Side-chain edits in a nanobody modelled against a cupin-like domain protein

The starting design was a 124-residue nanobody (VHH) that sat with its CDR3 loop along a strand of the target, a cupin-like domain protein from Pseudomonas savastanoi pv. glycinea. All structures were generated by modelling, and the effects on binding were predicted from those structures rather than measured.

Target: MTDVNALHFKETPAHSQYDWHAAPEEQYVITLSGTLEFSTTGGENFVLRPGEILLAQDTTGPGHRWKLIDDQPWRRAYVITKPGDKDAFVPKDGAASKGC

Starting nanobody: QVQLVESGGGLVQAGDSLRLACAASGITVSTRNMGWFRQAPGKEREYIARIRGSRDSTYYADSVKGRYTISRDNAKNTAYLQMNSLKPEDTANYYCAAGPPGFFILTRDFYSYWGQGTQVTVSS

The predicted pose of the binder on its target:
């Protein structure tokens, strides 16, 4: 069970982007539509797809940036967690040793 | 100019313990997804442990759960893998890997930086 402080729903129009920012609070971001490319510090890029969930804990420093890369709006829910909640999820892709 | 350097490998007997270290430069290990992998000759690379986020959330593969402990010392900018009750089947080249700091897809760990590896050999 995860205790939460707030739940927000948000939509951002297709083809939007947002420059470097920190997460305002520790949060889960549940993606309902839209495909995004995220950049994090250290030059890492990854793609977030519908049905995937982010955990954002980068509340200080430069944070991340993103852009929408399909023709859909980014529809998502923010779940603002209480401090100290445990990340109980296990990796799916990291457990597979398949080649590219 | 990011570098991960593993150390602490060697030849040990079954039942022994070893602690591997992964010293980072050019990035910090704090909050970052830090992982350990191993590869035995002729086998695919195995994902064995990671620590991530501000809560130090851990994952262990079933093959090592209960015997290995991942940790980090932010002041030394170093991640560790404590390996206890070693078995001959733990013989492998062990790699440290680093992913993003504080920003994760929950069910997918990914890593952009890799060390060169340190060999662990466990004799009967």
């Amino acid at each position: 069970m995860t205790d939460v402080n707030a739940l927000h729903f948000k939509e951002t129009p297709a083809h939007s982007q947002y420059d470097w920012h920190a997460a305002p609070e520790e949060q889960y971001v549940i993606t309902l539509s839209g495909t995004l490319e995220f950049s994090t510090t250290g030059g890492e890029n990854f793609v977030l797809r519908p049905g995937e969930i982010l955990l954002a804990q980068d509340t200080t420093g430069p944070g991340h940036r993103w852009k929408l890369i399909d023709d859909q709006p980014w529809r998502r829910a923010y779940v603002i967690t209480k401090p100290g909640d445990k990340d109980a999820f296990v990796p799916k892709d990291g457990a597979a040793s398949k080649g590219c | 100019q990011v570098q991960l350097v593993e150390s602490g490998g060697g030849l040990v007997q079954a039942g022994d313990s070893l602690r591997l270290a992964c010293a980072a430069s050019g990035i910090t290990v704090s909050t970052r997804n830090m992982g350990w992998f191993r590869q035995a000759p002729g086998k695919e690379r195995e994902y064995i442990a990671r620590i991530r986020g501000s809560r130090d959330s851990t994952y262990y593969a079933d093959s090592v759960k209960g015997r290995y402990t991942i940790s980090r010392d932010n002041a030394k900018n170093t991640a560790y893998l404590q390996m206890n009750s070693l078995k001959p089947e733990d013989t492998a080249n062990y790699y440290c890997a680093a992913g993003p700091p504080g920003f994760f897809i929950l069910t997918r760990d990914f890593y952009s930086y890799w060390g060169q590896g340190t060999q662990v050999t466990v004799s009967s």

Residues were numbered sequentially along each chain, not by an antibody scheme. Binder residues 102, 104 and 106 formed backbone hydrogen bonds with the target between Ile53 and Asp58, while binder Phe103 lay against target Phe38, Phe46, Leu54 and their neighbours. The binder's Arg32, Arg52, Arg55 and Arg108 formed salt bridges with target Glu44, Asp87, Glu26 and Glu52, respectively. Each variant was built on, and compared with, the current lead, which was initially this design.

(1) The CDR2 edits R55E/S57N were computed to be unfavorable. Binder Asn57 kept the serine's contacts with target Asp87, but Glu55 lost the arginine's salt bridge to target Glu26. Placing a negative charge near this acidic residue was the likelier cause, although the edits were not separated.

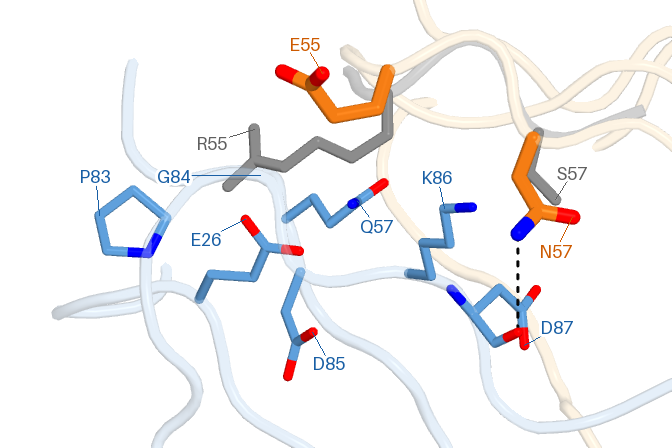
R55E/S57N near target Glu26, Gly84 and Asp87, with old side chains in gray, new ones in orange and target residues in blue. Throughout, dashed lines are the polar contacts of just the one model drawn; the description keeps to bonds found in a majority of the models.

(2) With F104Y/I105L in CDR3, computed binding went down. Binder Phe104 had rested on target Leu55, and Ile105 on target Phe46, Leu48 and Glu52. The variant could not be placed reliably, so no new contacts were available to explain the result.

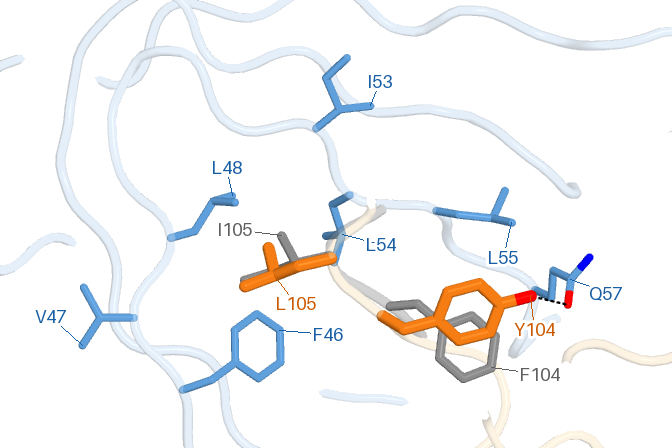
F104Y/I105L beside target Phe46, Leu48 and Leu55.

(3) P100H/F104V left computed binding essentially unchanged, and the lead was retained. Binder His100 touched target Glu44 and Phe46, where proline had touched Thr40 and Glu44. Binder Val104 preserved both the packing and the backbone hydrogen bond with target Leu55. The binder shifted and its CDR2 contacts rearranged, so gains and losses may have cancelled.

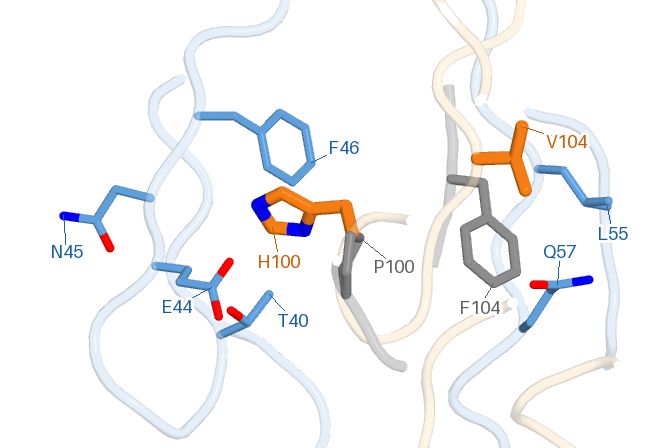
P100H/F104V with target Glu44, Phe46 and Leu55.

(4) F103L was predicted to boost binding, and the variant became the current lead. Leucine kept the phenylalanine's contacts with target Phe38, Thr40, Phe46, Leu54, Ala56 and His64, giving up only Asp58. A smaller, more flexible hydrophobic side chain may have fitted this largely nonpolar pocket with less crowding. Binder Arg50 also traded a hydrogen bond to the backbone of target Phe89 for a salt bridge with Asp87.

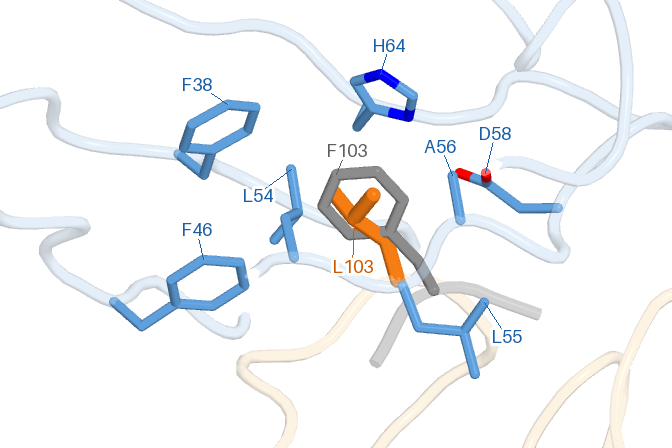
F103L among target Phe38, Phe46, Leu54 and His64.

(5) The F104Y/I105P variant was predicted to bind more tightly, and both edits were carried forward. Binder Tyr104 kept its hold on target Leu55 and also reached Gln57. Binder Pro105 stayed on target Phe46, exchanging Leu48 and Glu52 for Leu54, and the binder as a whole shifted. Proline may have stiffened the loop in a suitable shape. Variant 2 also carried Tyr104, but on a different lead, so the comparison did not isolate the proline.

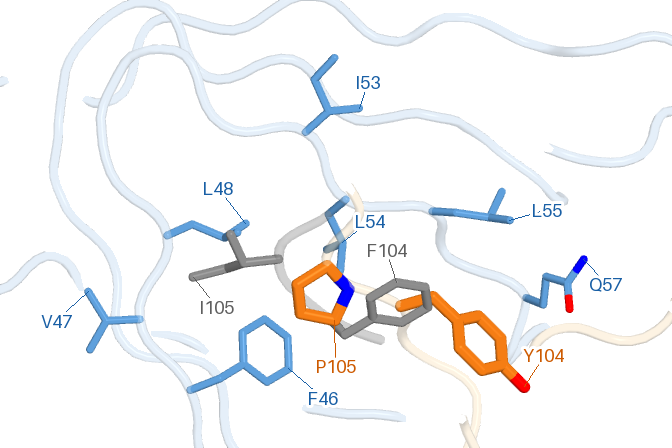
F104Y/I105P alongside target Phe46, Leu54, Leu55 and Gln57.

(6) P100I was predicted to diminish binding. Isoleucine added target Thr40 to the proline's contacts with Glu44 and Phe46, but binder Arg52 and Ser54 lost hydrogen bonds to target Phe89 and Gln57. Proline's restraint on the loop may have mattered more than the extra packing.

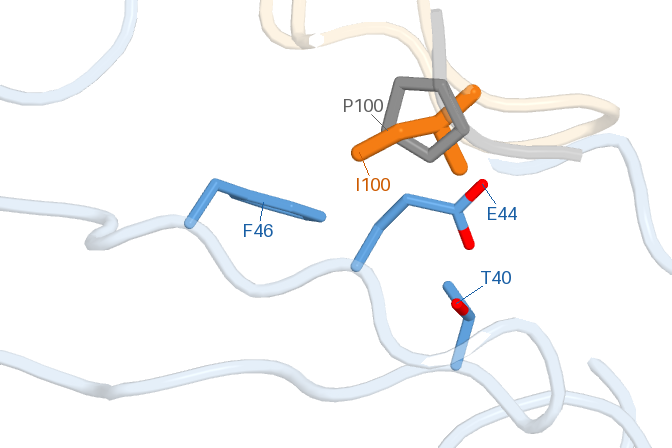
P100I next to target Thr40, Glu44 and Phe46.

(7) Computed binding fell sharply with L103Y. In the lead, leucine occupied the pocket formed by target Thr40, Phe46, Leu54, Ala56, Asp58 and His64, whereas the variant had no dependable modelled position. Since phenylalanine had been accommodated earlier, the added hydroxyl may have been too bulky or too polar for the site.

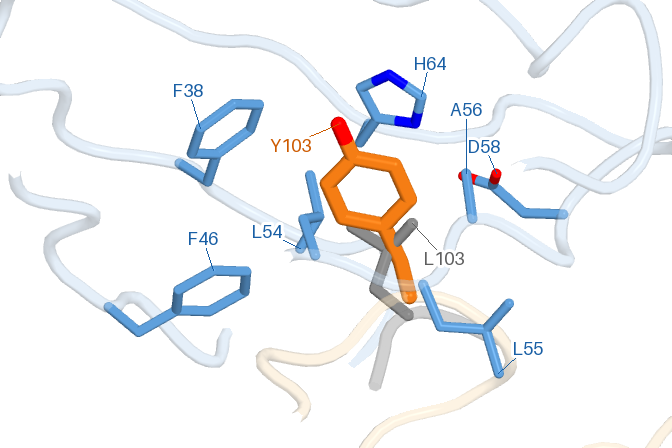
L103Y with target Phe46, Leu54, Ala56 and His64.

(8) L106M was computed to be unfavorable. Methionine retained the leucine's packing on target Tyr28, Ile53, Leu55 and Phe89 and its backbone bond to Ile53, and it added Leu54. These local contacts did not explain the decline. Methionine's flexibility, or the loss of CDR2 hydrogen bonds to target Phe89 and Gln57, may have contributed.

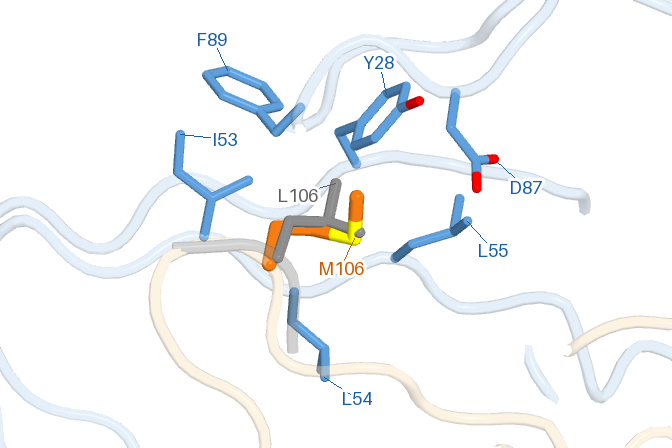
L106M against target Tyr28, Ile53, Leu55 and Phe89.

(9) The F110L variant was predicted to bind more weakly. Binder Phe110 had leaned on target Phe46 and Ser97, whereas leucine made no lasting contact with the target. CDR2 hydrogen bonds were again lost, so the effect may have extended beyond this site.

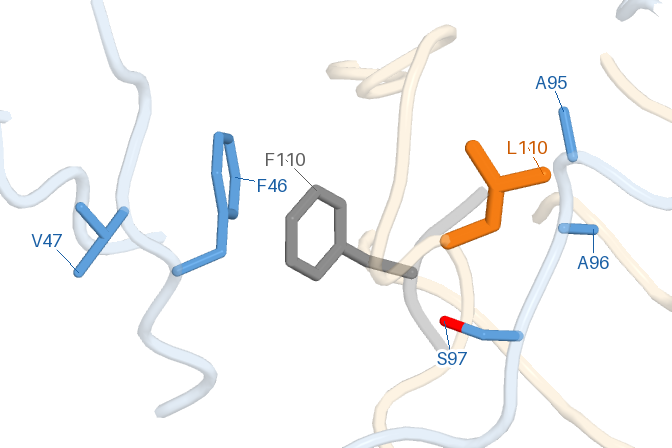
F110L near target Phe46 and Ser97.

(10) With F110V, computed binding went up, and this variant took over as the current lead. Valine let go of target Ser97 but stayed on Phe46, with no contact changes noted elsewhere. Branching close to the backbone may have presented a compact nonpolar surface where leucine could not, though the contacts alone did not show why valine surpassed phenylalanine.

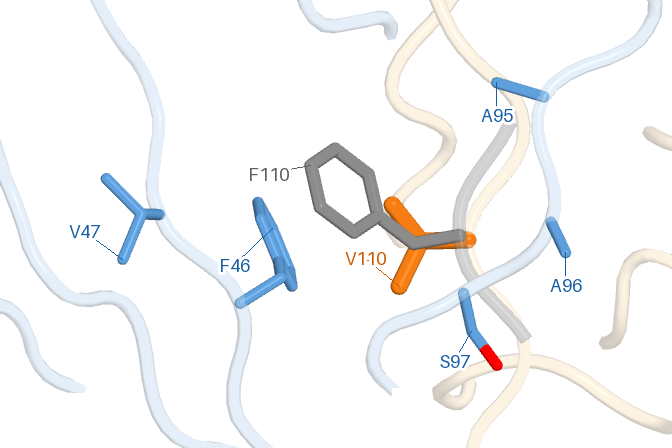
F110V in the vicinity of target Phe46 and Ser97.

(11) S57N/P105N was predicted to diminish binding. Binder Asn57 hydrogen-bonded to target Asp87 but lost the serine's packing on Lys86 and Asp87. Binder Asn105 replaced the proline's packing on target Phe46 and Leu54 with a hydrogen bond to Glu52. The new polar bonds apparently did not repay the lost packing, although neither edit was tested alone.

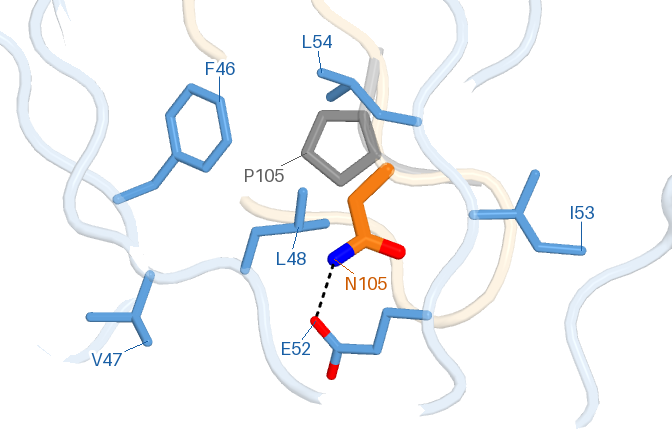
P105N beside target Phe46, Glu52 and Leu54.

(12) L106E/T107Y was computed to be strongly unfavorable. Binder Glu106 kept the backbone bond to target Ile53, but left the hydrophobic patch and brought its charge close to target Glu52. Binder Tyr107, replacing a threonine that touched only Ile53, took over the patch of target Tyr28, Ile53, Leu55 and Phe89. Charge repulsion and the rearrangement of the loop were both plausible costs.

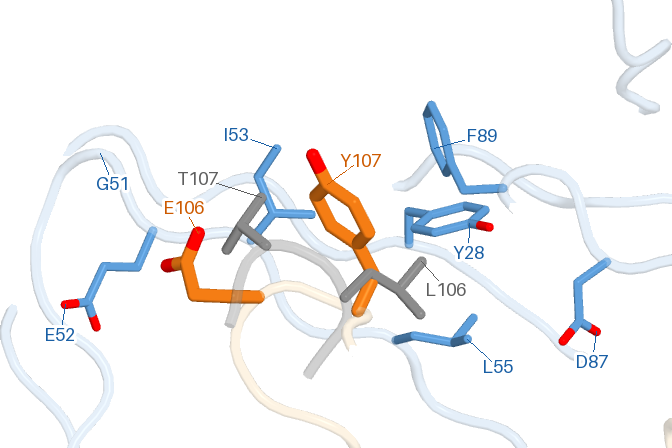
L106E/T107Y with target Tyr28, Glu52, Ile53 and Phe89.

(13) The G53R/P100L variant was predicted to bind far more weakly. Binder Gly53 had only grazed target Gln57, and arginine merely brushed Gln57, Asp58 and Thr60. Binder Leu100 touched target Glu44 and Phe46, as proline had. The binder moved and lost its hydrogen bonds to target Phe89. Replacing either glycine or proline could have altered a loop's shape, but their separate effects were unknown.

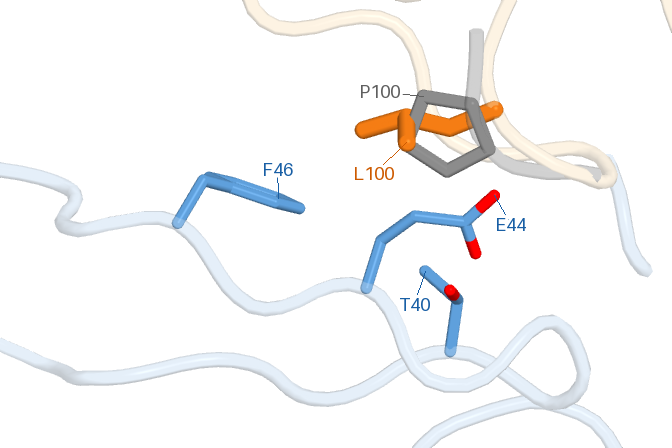
P100L facing target Thr40, Glu44 and Phe46.

(14) Computed binding went down with Y113F. The ring still packed on target Glu44, but the tyrosine's hydrogen bonds to that residue and to the Gly42 backbone disappeared. A new bond from binder Ser112 to target Glu44 apparently did not compensate, suggesting that the tyrosine hydroxyl was useful at this polar edge.

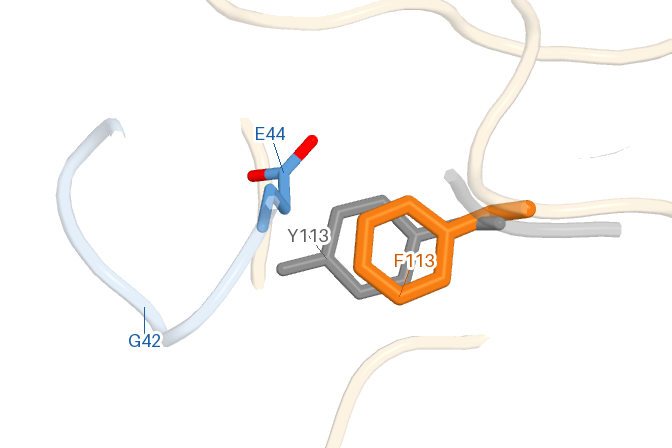
Y113F by target Gly42 and Glu44.

(15) Y104I was computed to be unfavorable. Isoleucine maintained the packing and backbone bond with target Leu55 but did not reach Gln57, and binder Arg32 lost its salt bridge to target Glu44. Valine had been tolerated in place of phenylalanine in variant 3, and neither had touched Gln57, so tyrosine's advantage may have come from that reach.

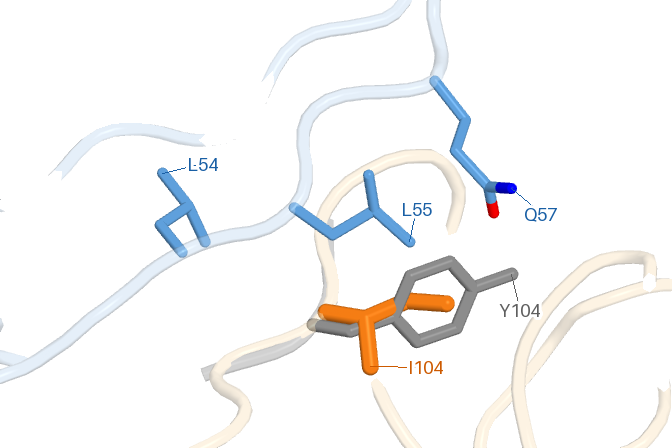
Y104I alongside target Leu55 and Gln57.

(16) L103F/V110F, which restored the starting residues at these positions, was predicted to diminish binding greatly. Binder Phe103 added target Phe38 to the leucine's contacts, but Phe110 left target Phe46 for Val90. The binder shifted and lost CDR2 hydrogen bonds to target Phe89 and Gln57. The result agreed with variants 4 and 10, each of which had favored the smaller side chain.

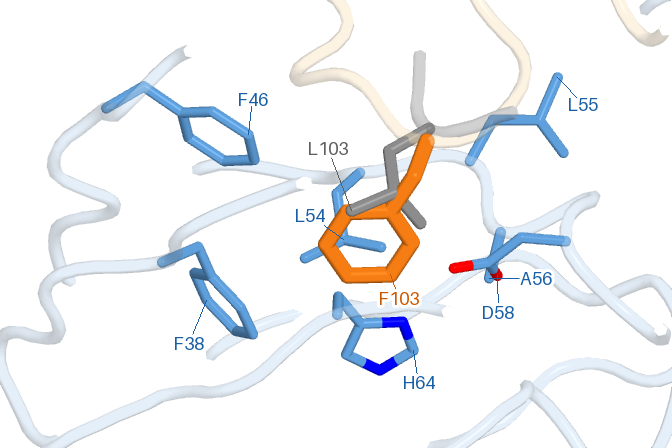
L103F amid target Phe38, Phe46, Leu54 and His64.

(17) With S57K, the nanobody was predicted to bind more weakly. Serine had nestled against target Lys86 and Asp87 and hydrogen-bonded to the Asp87 backbone. Lysine only packed on target Asp85, forming no salt bridge despite the acidic surroundings. It was probably too long to sit as closely against this loop.

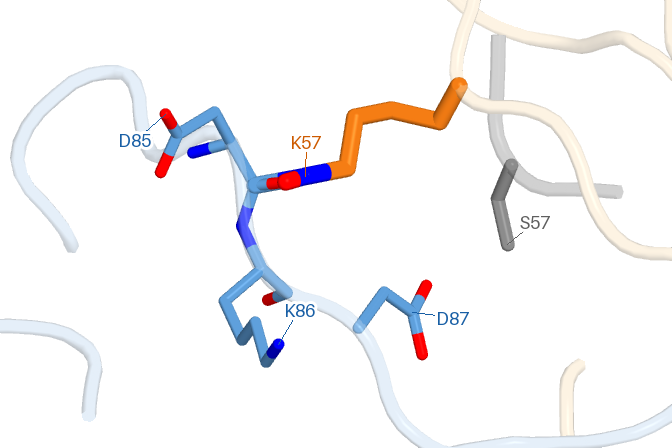
S57K near target Asp85, Lys86 and Asp87.

(18) L103I lowered computed binding, and the lead was retained. Isoleucine gained target Phe38 but lost the leucine's contacts with Thr40 and Phe46. Because these side chains are isomers, the difference pointed to shape: branching nearer the backbone seemed to suit the pocket less well.

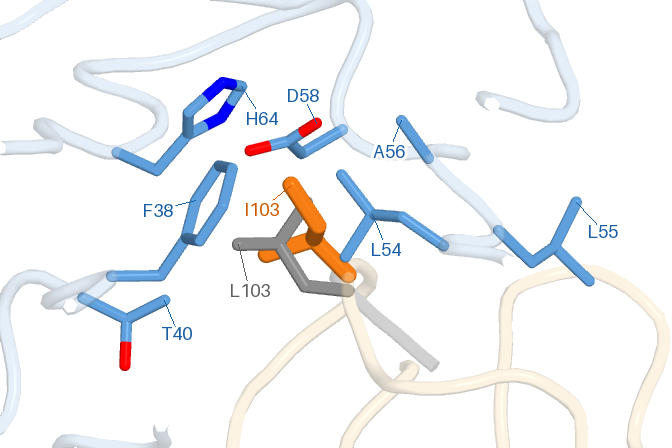
L103I with target Phe38, Thr40, Leu54 and His64.

The best design overall was variant 10, which carried F103L/F104Y/I105P/F110V and was predicted to bind far more tightly than the starting design. Its interface was modelled with confidence.

Final nanobody: QVQLVESGGGLVQAGDSLRLACAASGITVSTRNMGWFRQAPGKEREYIARIRGSRDSTYYADSVKGRYTISRDNAKNTAYLQMNSLKPEDTANYYCAAGPPGLYPLTRDVYSYWGQGTQVTVSS

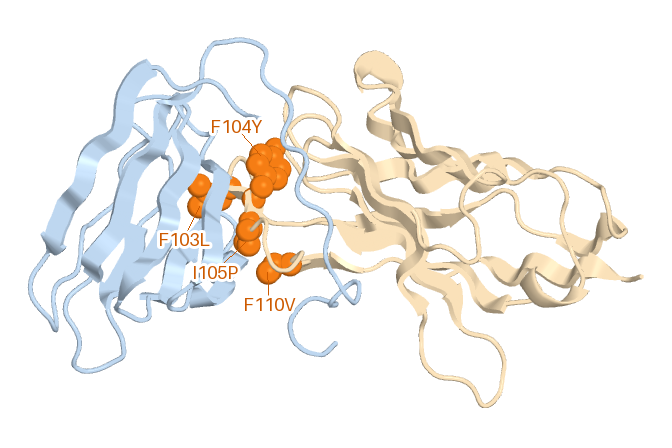
The final complex, with the target in pale blue, the binder in pale orange and the side chains that differ from the start as orange spheres.

Overall, the predictions favored a CDR3 that paired its backbone with target Ile53 to Asp58 and covered the adjoining nonpolar surface with well-fitting side chains. At binder position 103, leucine suited the pocket by target Phe46 and Leu54 better than phenylalanine, isoleucine or tyrosine. Leucine was also preferred at 106, over target Tyr28, Ile53, Leu55 and Phe89. Compact binder residues (Pro100, Pro105 and Val110) were favored around target Phe46, and tyrosines at 104 and 113, where they reached target Gln57 and Glu44. In CDR2, the favored designs kept Arg55 opposite target Glu26 and a small serine at 57 against target Asp87.

The predictions argued against variants that placed acidic residues near target Glu26 or Glu52, put bulky rings at binder positions 103 and 110, or traded close packing for polar contacts. Added contacts alone did not reliably raise computed binding, particularly when CDR2 lost its hydrogen bonds to target Gln57 and Phe89.